The target is a bacterial plasmid maintenance system killer protein: MIINFKCKETEKVFKGEHSKKFSPDVAKTGKRKLDMLHASYKEQDLRVPPANRFEKLQGDLKGFYSIRINDQFRLIFQFRDGNAYNAYIDDYHK

The starting binder is a nanobody, numbered sequentially along its chain: QVQLQESGGGLVQAGGSLRLSCAASGTGFTIYGSGWYRQAPGKERELVASIDSKRNTNYADSVKGRFTISRDNAKNTVYLQMNSLKPEDTAVYYCAVLALLLSKPGSVYRYWGQGTQVTVSS

This is the structural model for those sequences.
Amino acid sequence: MIINFKCKETEKVFKGEHSKKFSPDVAKTGKRKLDMLHASYKEQDLRVPPANRFEKLQGDLKGFYSIRINDQFRLIFQFRDGNAYNAYIDDYHK
Amino acid sequence: QVQLQESGGGLVQAGGSLRLSCAASGTGFTIYGSGWYRQAPGKERELVASIDSKRNTNYADSVKGRFTISRDNAKNTVYLQMNSLKPEDTAVYYCAVLALLLSKPGSVYRYWGQGTQVTVSS
Repeated sequence: MIINFKCKETEKVFKGEHSKKFSPDVAKTGKRKLDMLHASYKEQDLRVPPANRFEKLQGDLKGFYSIRINDQFRLIFQFRDGNAYNAYIDDYHK
Repeated sequence: QVQLQESGGGLVQAGGSLRLSCAASGTGFTIYGSGWYRQAPGKERELVASIDSKRNTNYADSVKGRFTISRDNAKNTVYLQMNSLKPEDTAVYYCAVLALLLSKPGSVYRYWGQGTQVTVSS
């Protein structure tokens, strides 16, 4: 289950509320990914579907994971014991 | 609502093959993604393979090259072809489906089958 959010705009996306920060397409896909995260019990559940491109993050985000929303945005979160913490949608440039 | 029916399990000798099927039935849904999990006695359930609506796939290292996941969108059915079976593949195999429901737009729901037993004898 998602326990909390790092970002109030991401929380609005999860609730199906309008977000001024994210485009309608990002919000639509973002909500689907948040629903998947909320329904996940173990890390491996996030590899379903494969398009999530589930990753363990490194460096300054050590201890965080990401799943893909689109080519520009990812959902970032901590995950332990079936719960997700500090979830937020962010721009991902490499 | 979505109902999953698994089939194709059974007893097979090592080196043999089985094909598992998971048929999703009901009205007002589409399949967003699917996966096969397995659980051996005394062990945790593990993801074996997954597939999405664009047929991208992912496999556990222990089954790469031996197992193939596929889907038939017309039948709302997901398959797991299991070749070169080993005794360590013995487990209950569960289908999982992520569904988009027409009655609740913008939400994704996970459904589980009841499982099918696969037993690989030496």

All structures and outcomes here come from computer prediction, and real binding may differ.

## Position 32

Is the Y32->F variant a stronger binder? No, it is predicted to be weaker. In CDR1, Y32 rests against target M36 and P49. Phenylalanine lacks only the hydroxyl, yet the variant has no reliable pose, and the contacts don't explain why.

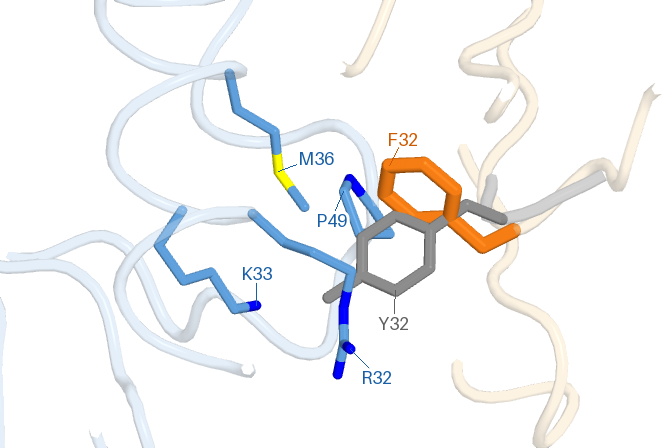
Y32->F near target R32, K33, M36 and P49, with the old side chain gray, the new one orange and target residues blue. Only one of the repeated predictions is pictured each time, with dashes for its possible hydrogen bonds; the text goes by what most predictions agree on, which may be fewer bonds.

## Position 110

Would you keep the R110->N variant or drop it? Drop it; predicted binding suffers. In CDR3, R110 brushes target M36, A39, S40, D45 and V48, while the variant cannot be placed with confidence. Arginine's reach and positive charge may matter near the acidic D45.

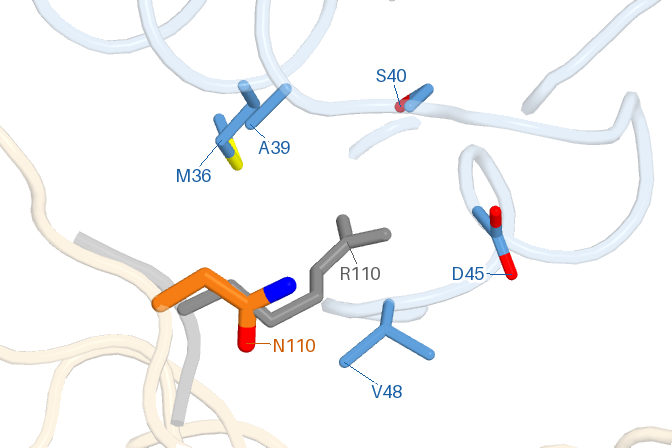
R110->N near target M36, A39, S40, D45 and V48.

## Position 106

What is the verdict on G106->S? Neutral, as modelled, so the parent stays. This CDR3 glycine grazes target K31, R32 and D35, and serine adds only a faint touch on K28. Binder P105 gains a backbone hydrogen bond to target R32, but binder Y37 loses its packing on target Q44.

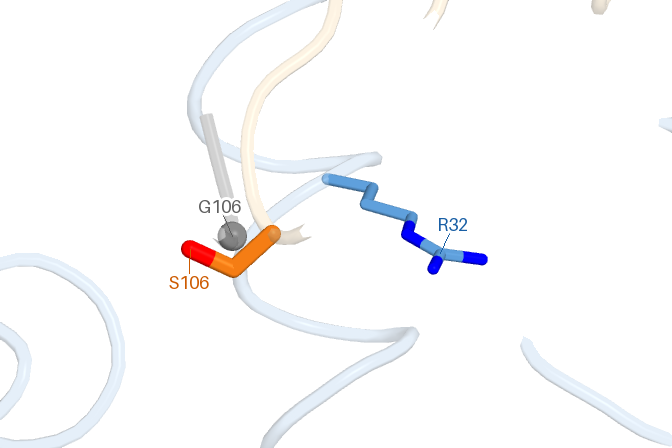
G106->S near target R32.

## Position 32 again

Assume Y32->D is introduced. Is binding predicted to drop? No, it stays about level, and the parent is retained. Aspartate only skims target M36 and P49, where tyrosine packs, so the ring seems dispensable. Since phenylalanine fares worse, a polar tip may count for more here.

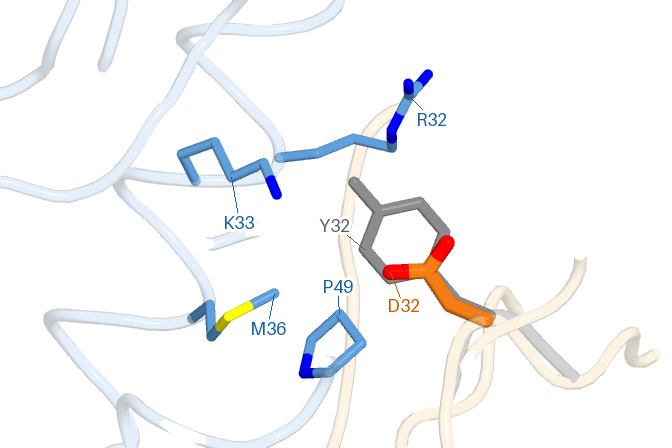
Y32->D near target R32, K33, M36 and P49.

## Positions 51, 52 and 58

What happens if we go with I51->L, D52->P and N58->D in CDR2? Predicted binding weakens, with no dependable pose. In the parent, I51 grazes target P49 and P50, D52 and N58 both pack on P50, and D52 hydrogen-bonds to the backbone of target A51. Proline cannot replace that bond, though no single substitution can be blamed.

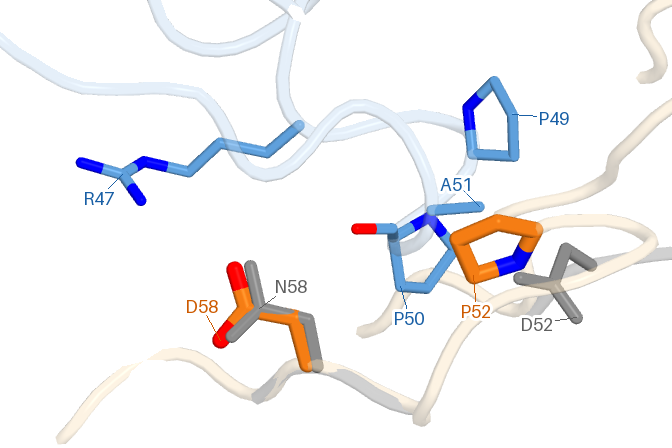
D52->P and N58->D, laid onto the parent's pose, near target R47, P49, P50 and A51.

## Positions 50, 56 and 108

Does combining S50->T, N56->V and V108->N give a stronger binder? No, a far weaker one is predicted, and its placement is uncertain. Binder S50 hydrogen-bonds to the target R47 backbone and packs on V48 and P50. Binder N56 brushes P50, and V108 leans on target R32. Crowding at 50 or lost hydrophobic contact at 108 could each contribute.

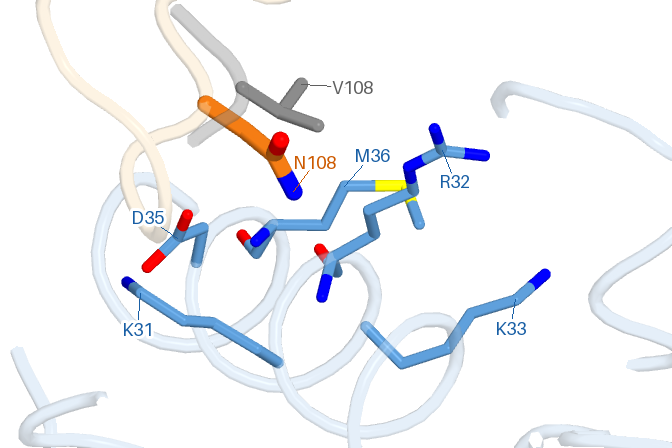
V108->N, laid onto the parent's pose, near target K31, R32, K33, D35 and M36.

## Position 57

Should we keep the T57->S variant? Drop it; binding is expected to suffer, and no convincing pose emerges. T57 makes only slight contact with target P50, too little to explain the loss. Its methyl group might help support CDR2's shape.

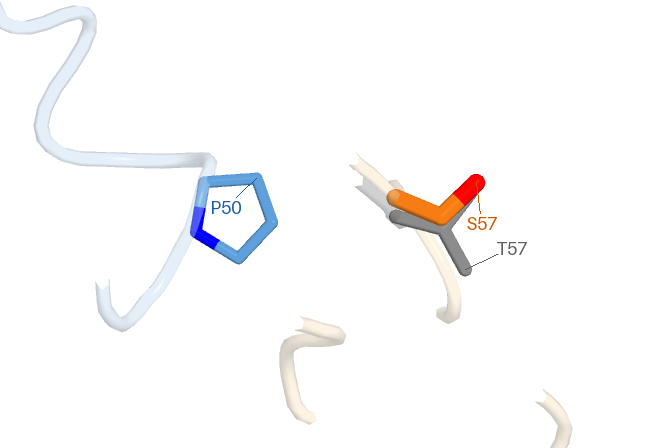
T57->S near target P50.

## Position 106 again

How do you judge G106->N? Beneficial, by prediction, and this variant becomes the parent. Asparagine, like serine, grazes target K28 as well as glycine's neighbors K31, R32 and D35. The new packing is elsewhere: binder D52 on target A51, and binder V108 on target M36. The benefit may therefore be indirect, through how the loops settle.

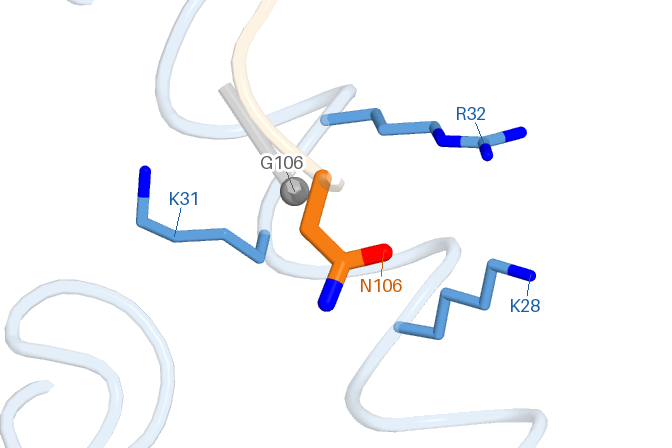
G106->N near target K28, K31 and R32.

## Position 58

Suppose we introduce N58->L. Does predicted binding fall? No, it rises sharply, and L58 is carried forward. Both residues pack on target P50, so the partner is unchanged. A proline ring offers a nonpolar surface, which leucine probably covers better than a polar amide that prefers water.

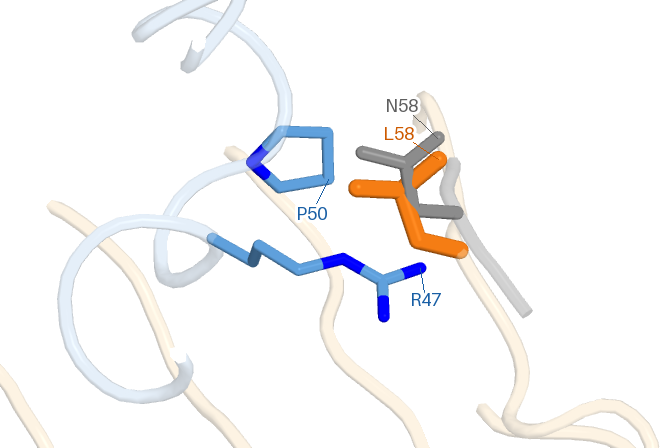
N58->L near target R47 and P50.

## Position 34

What does S34->D do to binding? The model expects it to weaken. At this CDR1 position, serine and aspartate alike just reach target V48. With no contact changed, the likely cost is a charge placed beside a hydrophobic side chain.

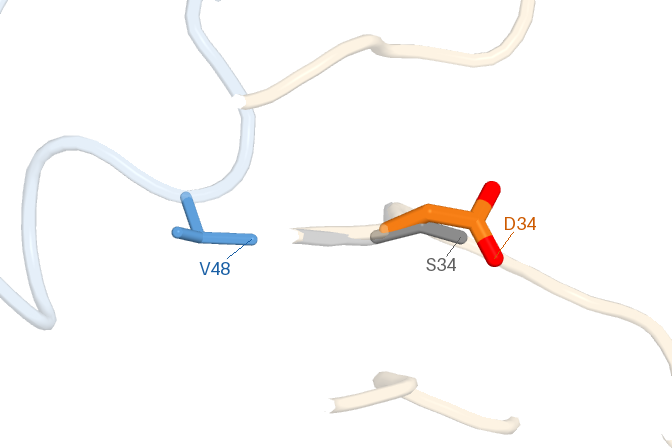
S34->D near target V48.

## Positions 54, 107 and 108

Is the variant with K54->D, S107->R and V108->I a stronger binder? No, it is computed to be weaker. CDR2 position 54 has no lasting target contact either way. In CDR3, S107 brushes target K31 and D35, while arginine brushes only D35. I108 still packs on target R32 but lacks the backbone hydrogen bond V108 now makes to D35. Their separate effects are unresolved.

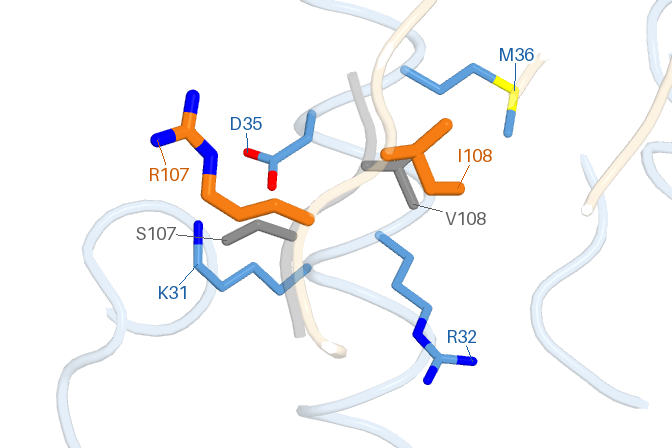
V108->I and S107->R near target K31, R32, D35 and M36.

## Position 107

Would you keep S107->R on its own? Drop it; predicted binding suffers badly. Where serine lightly touches target K31 and D35, arginine brings its positive charge close to K31, and binder P105 loses a backbone hydrogen bond to target R32. Binder Y32, L58 and N106 gain contacts with target K33, R47 and K31, respectively, but these apparently cannot offset repulsion in this arrangement.

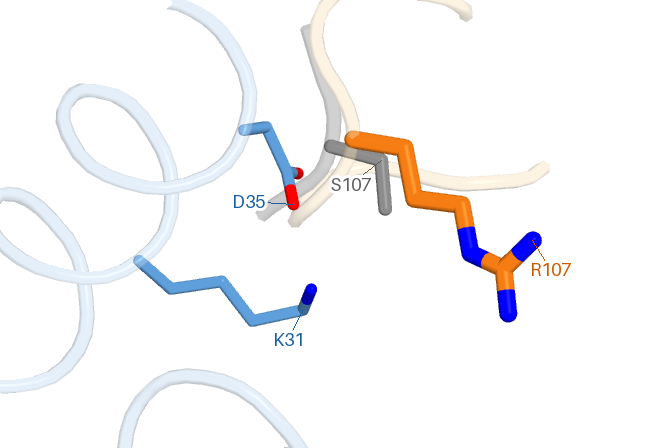
S107->R near target K31 and D35.

## Position 108

And the verdict on V108->I alone? Neutral in the prediction, leaving the parent in place. Isoleucine preserves valine's packing on target R32 and its backbone hydrogen bond to D35, and also packs on M36. The site seems to accept either branched hydrophobic residue.

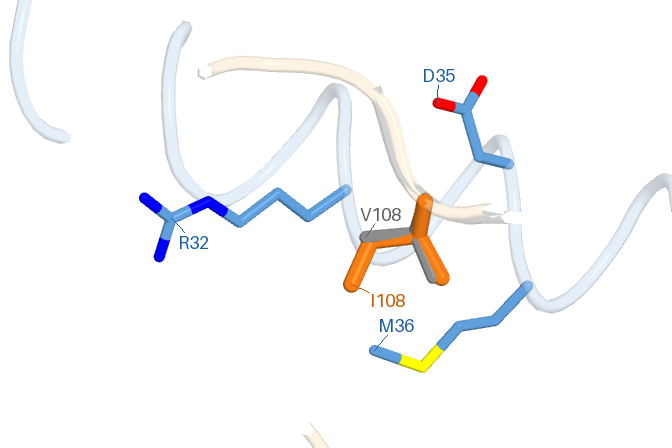
V108->I near target R32, D35 and M36.

## Positions 98, 106 and 108

Assume L98->I, N106->Y and V108->K enter CDR3 together. Is binding predicted to drop? Yes, steeply, and the pose becomes unreliable. Binder L98 normally packs on target M36 and V48, a fit that different branching could disturb. Tyrosine adds bulk at the lightly touching 106, and lysine puts a positive charge where valine meets target R32. Any of these might be responsible.

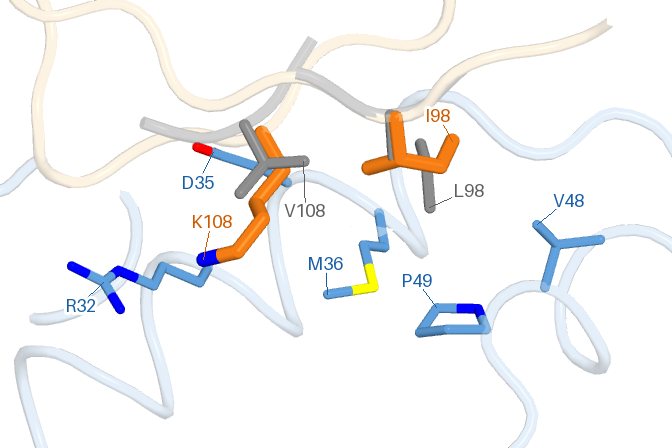
V108->K and L98->I, laid onto the parent's pose, near target R32, D35, M36, V48 and P49.

## Positions 51, 58 and 108

What happens with I51->S, L58->N and V108->E? Modelled binding gets much weaker, without a trustworthy pose. Binder I51 only skims target P49 and P50, but L58->N undoes the earlier gain on P50. Glutamate at 108 might pair with target R32, yet it would also sit near the acidic D35. The combination hides each one's share.

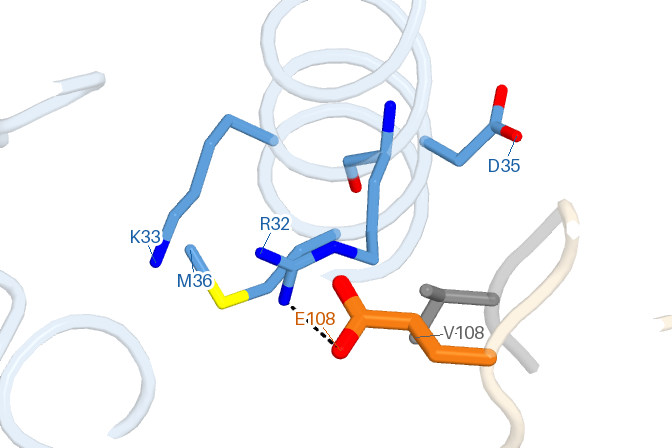
V108->E near target R32, K33, D35 and M36.

## Positions 28, 107 and 108

Do G28->S, S107->R and V108->I together make a stronger binder? Yes, stronger by prediction, and all three pass into the new parent. CDR1 position 28 has no stable target contact before or after. R107 remains near target K31 but, unlike serine, packs on F14, D35 and H38. I108 retains valine's contacts and adds packing on D35.

Binder N106 gains a backbone hydrogen bond to target K31, and binder R110 bonds to target S40 and the A39 backbone, while binder L100 and P105 lose contacts with target R32. CDR3 seems to settle differently, perhaps compensating for arginine's repulsion. The same pair at 107 and 108 fares worse alongside K54->D, so context matters, and G28->S is never tested alone.

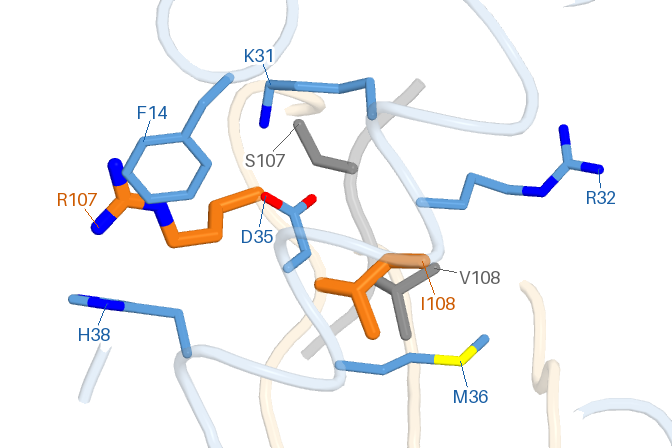
V108->I and S107->R near target F14, K31, R32, D35, M36 and H38.

## Positions 58, 107 and 108

Would you keep a variant with L58->A, R107->L and I108->T? Drop it; predicted binding falls heavily, and no pose is convincing. Alanine offers less surface to target P50, leucine lacks arginine's reach across target F14, D35 and H38, and threonine adds polarity against target R32 and D35. All are plausible costs, but none is isolated.

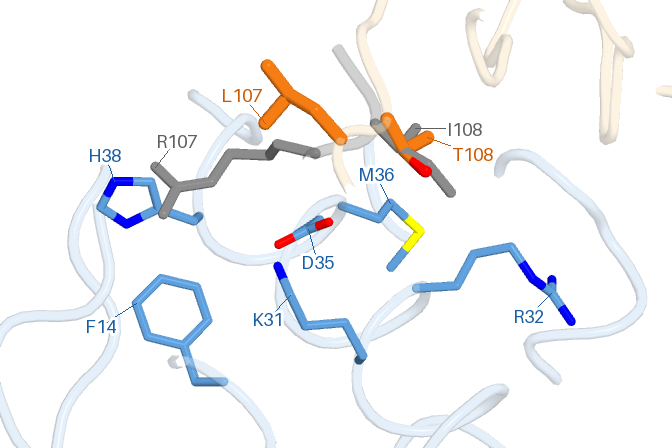
R107->L and I108->T near target F14, K31, R32, D35, M36 and H38.

## What the target wants

The best design carries G28->S, N58->L, G106->N, S107->R and V108->I, and is predicted to bind far better than the start, with a confidently modelled interface: QVQLQESGGGLVQAGGSLRLSCAASGTSFTIYGSGWYRQAPGKERELVASIDSKRNTLYADSVKGRFTISRDNAKNTVYLQMNSLKPEDTAVYYCAVLALLLSKPNRIYRYWGQGTQVTVSS

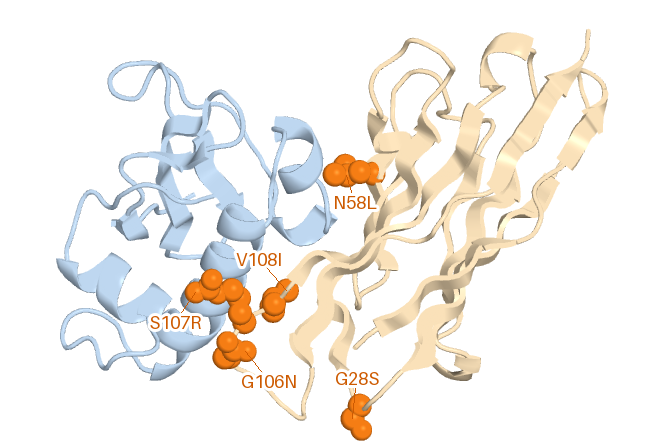
The whole final complex, with the target pale blue, the binder pale orange and side chains that differ from the start as orange spheres.

The predictions favor nonpolar cover for the target's hydrophobic residues. Leucine at binder 58, against target P50, gives the largest single gain, while binder L98 covers target M36 and V48, and binder Y32 rests on target R32 and M36. Position 108 suits valine or isoleucine, and position 106 favors asparagine.

Polar contacts surround this packing. Binder S50 and D52 hydrogen-bond to the backbone of target R47 and A51, and binder R110 reaches target A39, S40 and D45. The framework contributes too, though it is never varied: binder Y37 bonds to target D45, E44 forms a salt bridge with target K42, and R45 and L47 make backbone hydrogen bonds to target Q44.

The predictions argue against phenylalanine at binder 32, aspartate at 34, serine at 57 and asparagine at 110. Polar or charged residues at 108 also look unfavorable, though they appear only in combinations. Arginine at 107, beside target K31, is favored only in the combination where it also packs on target F14, D35 and H38.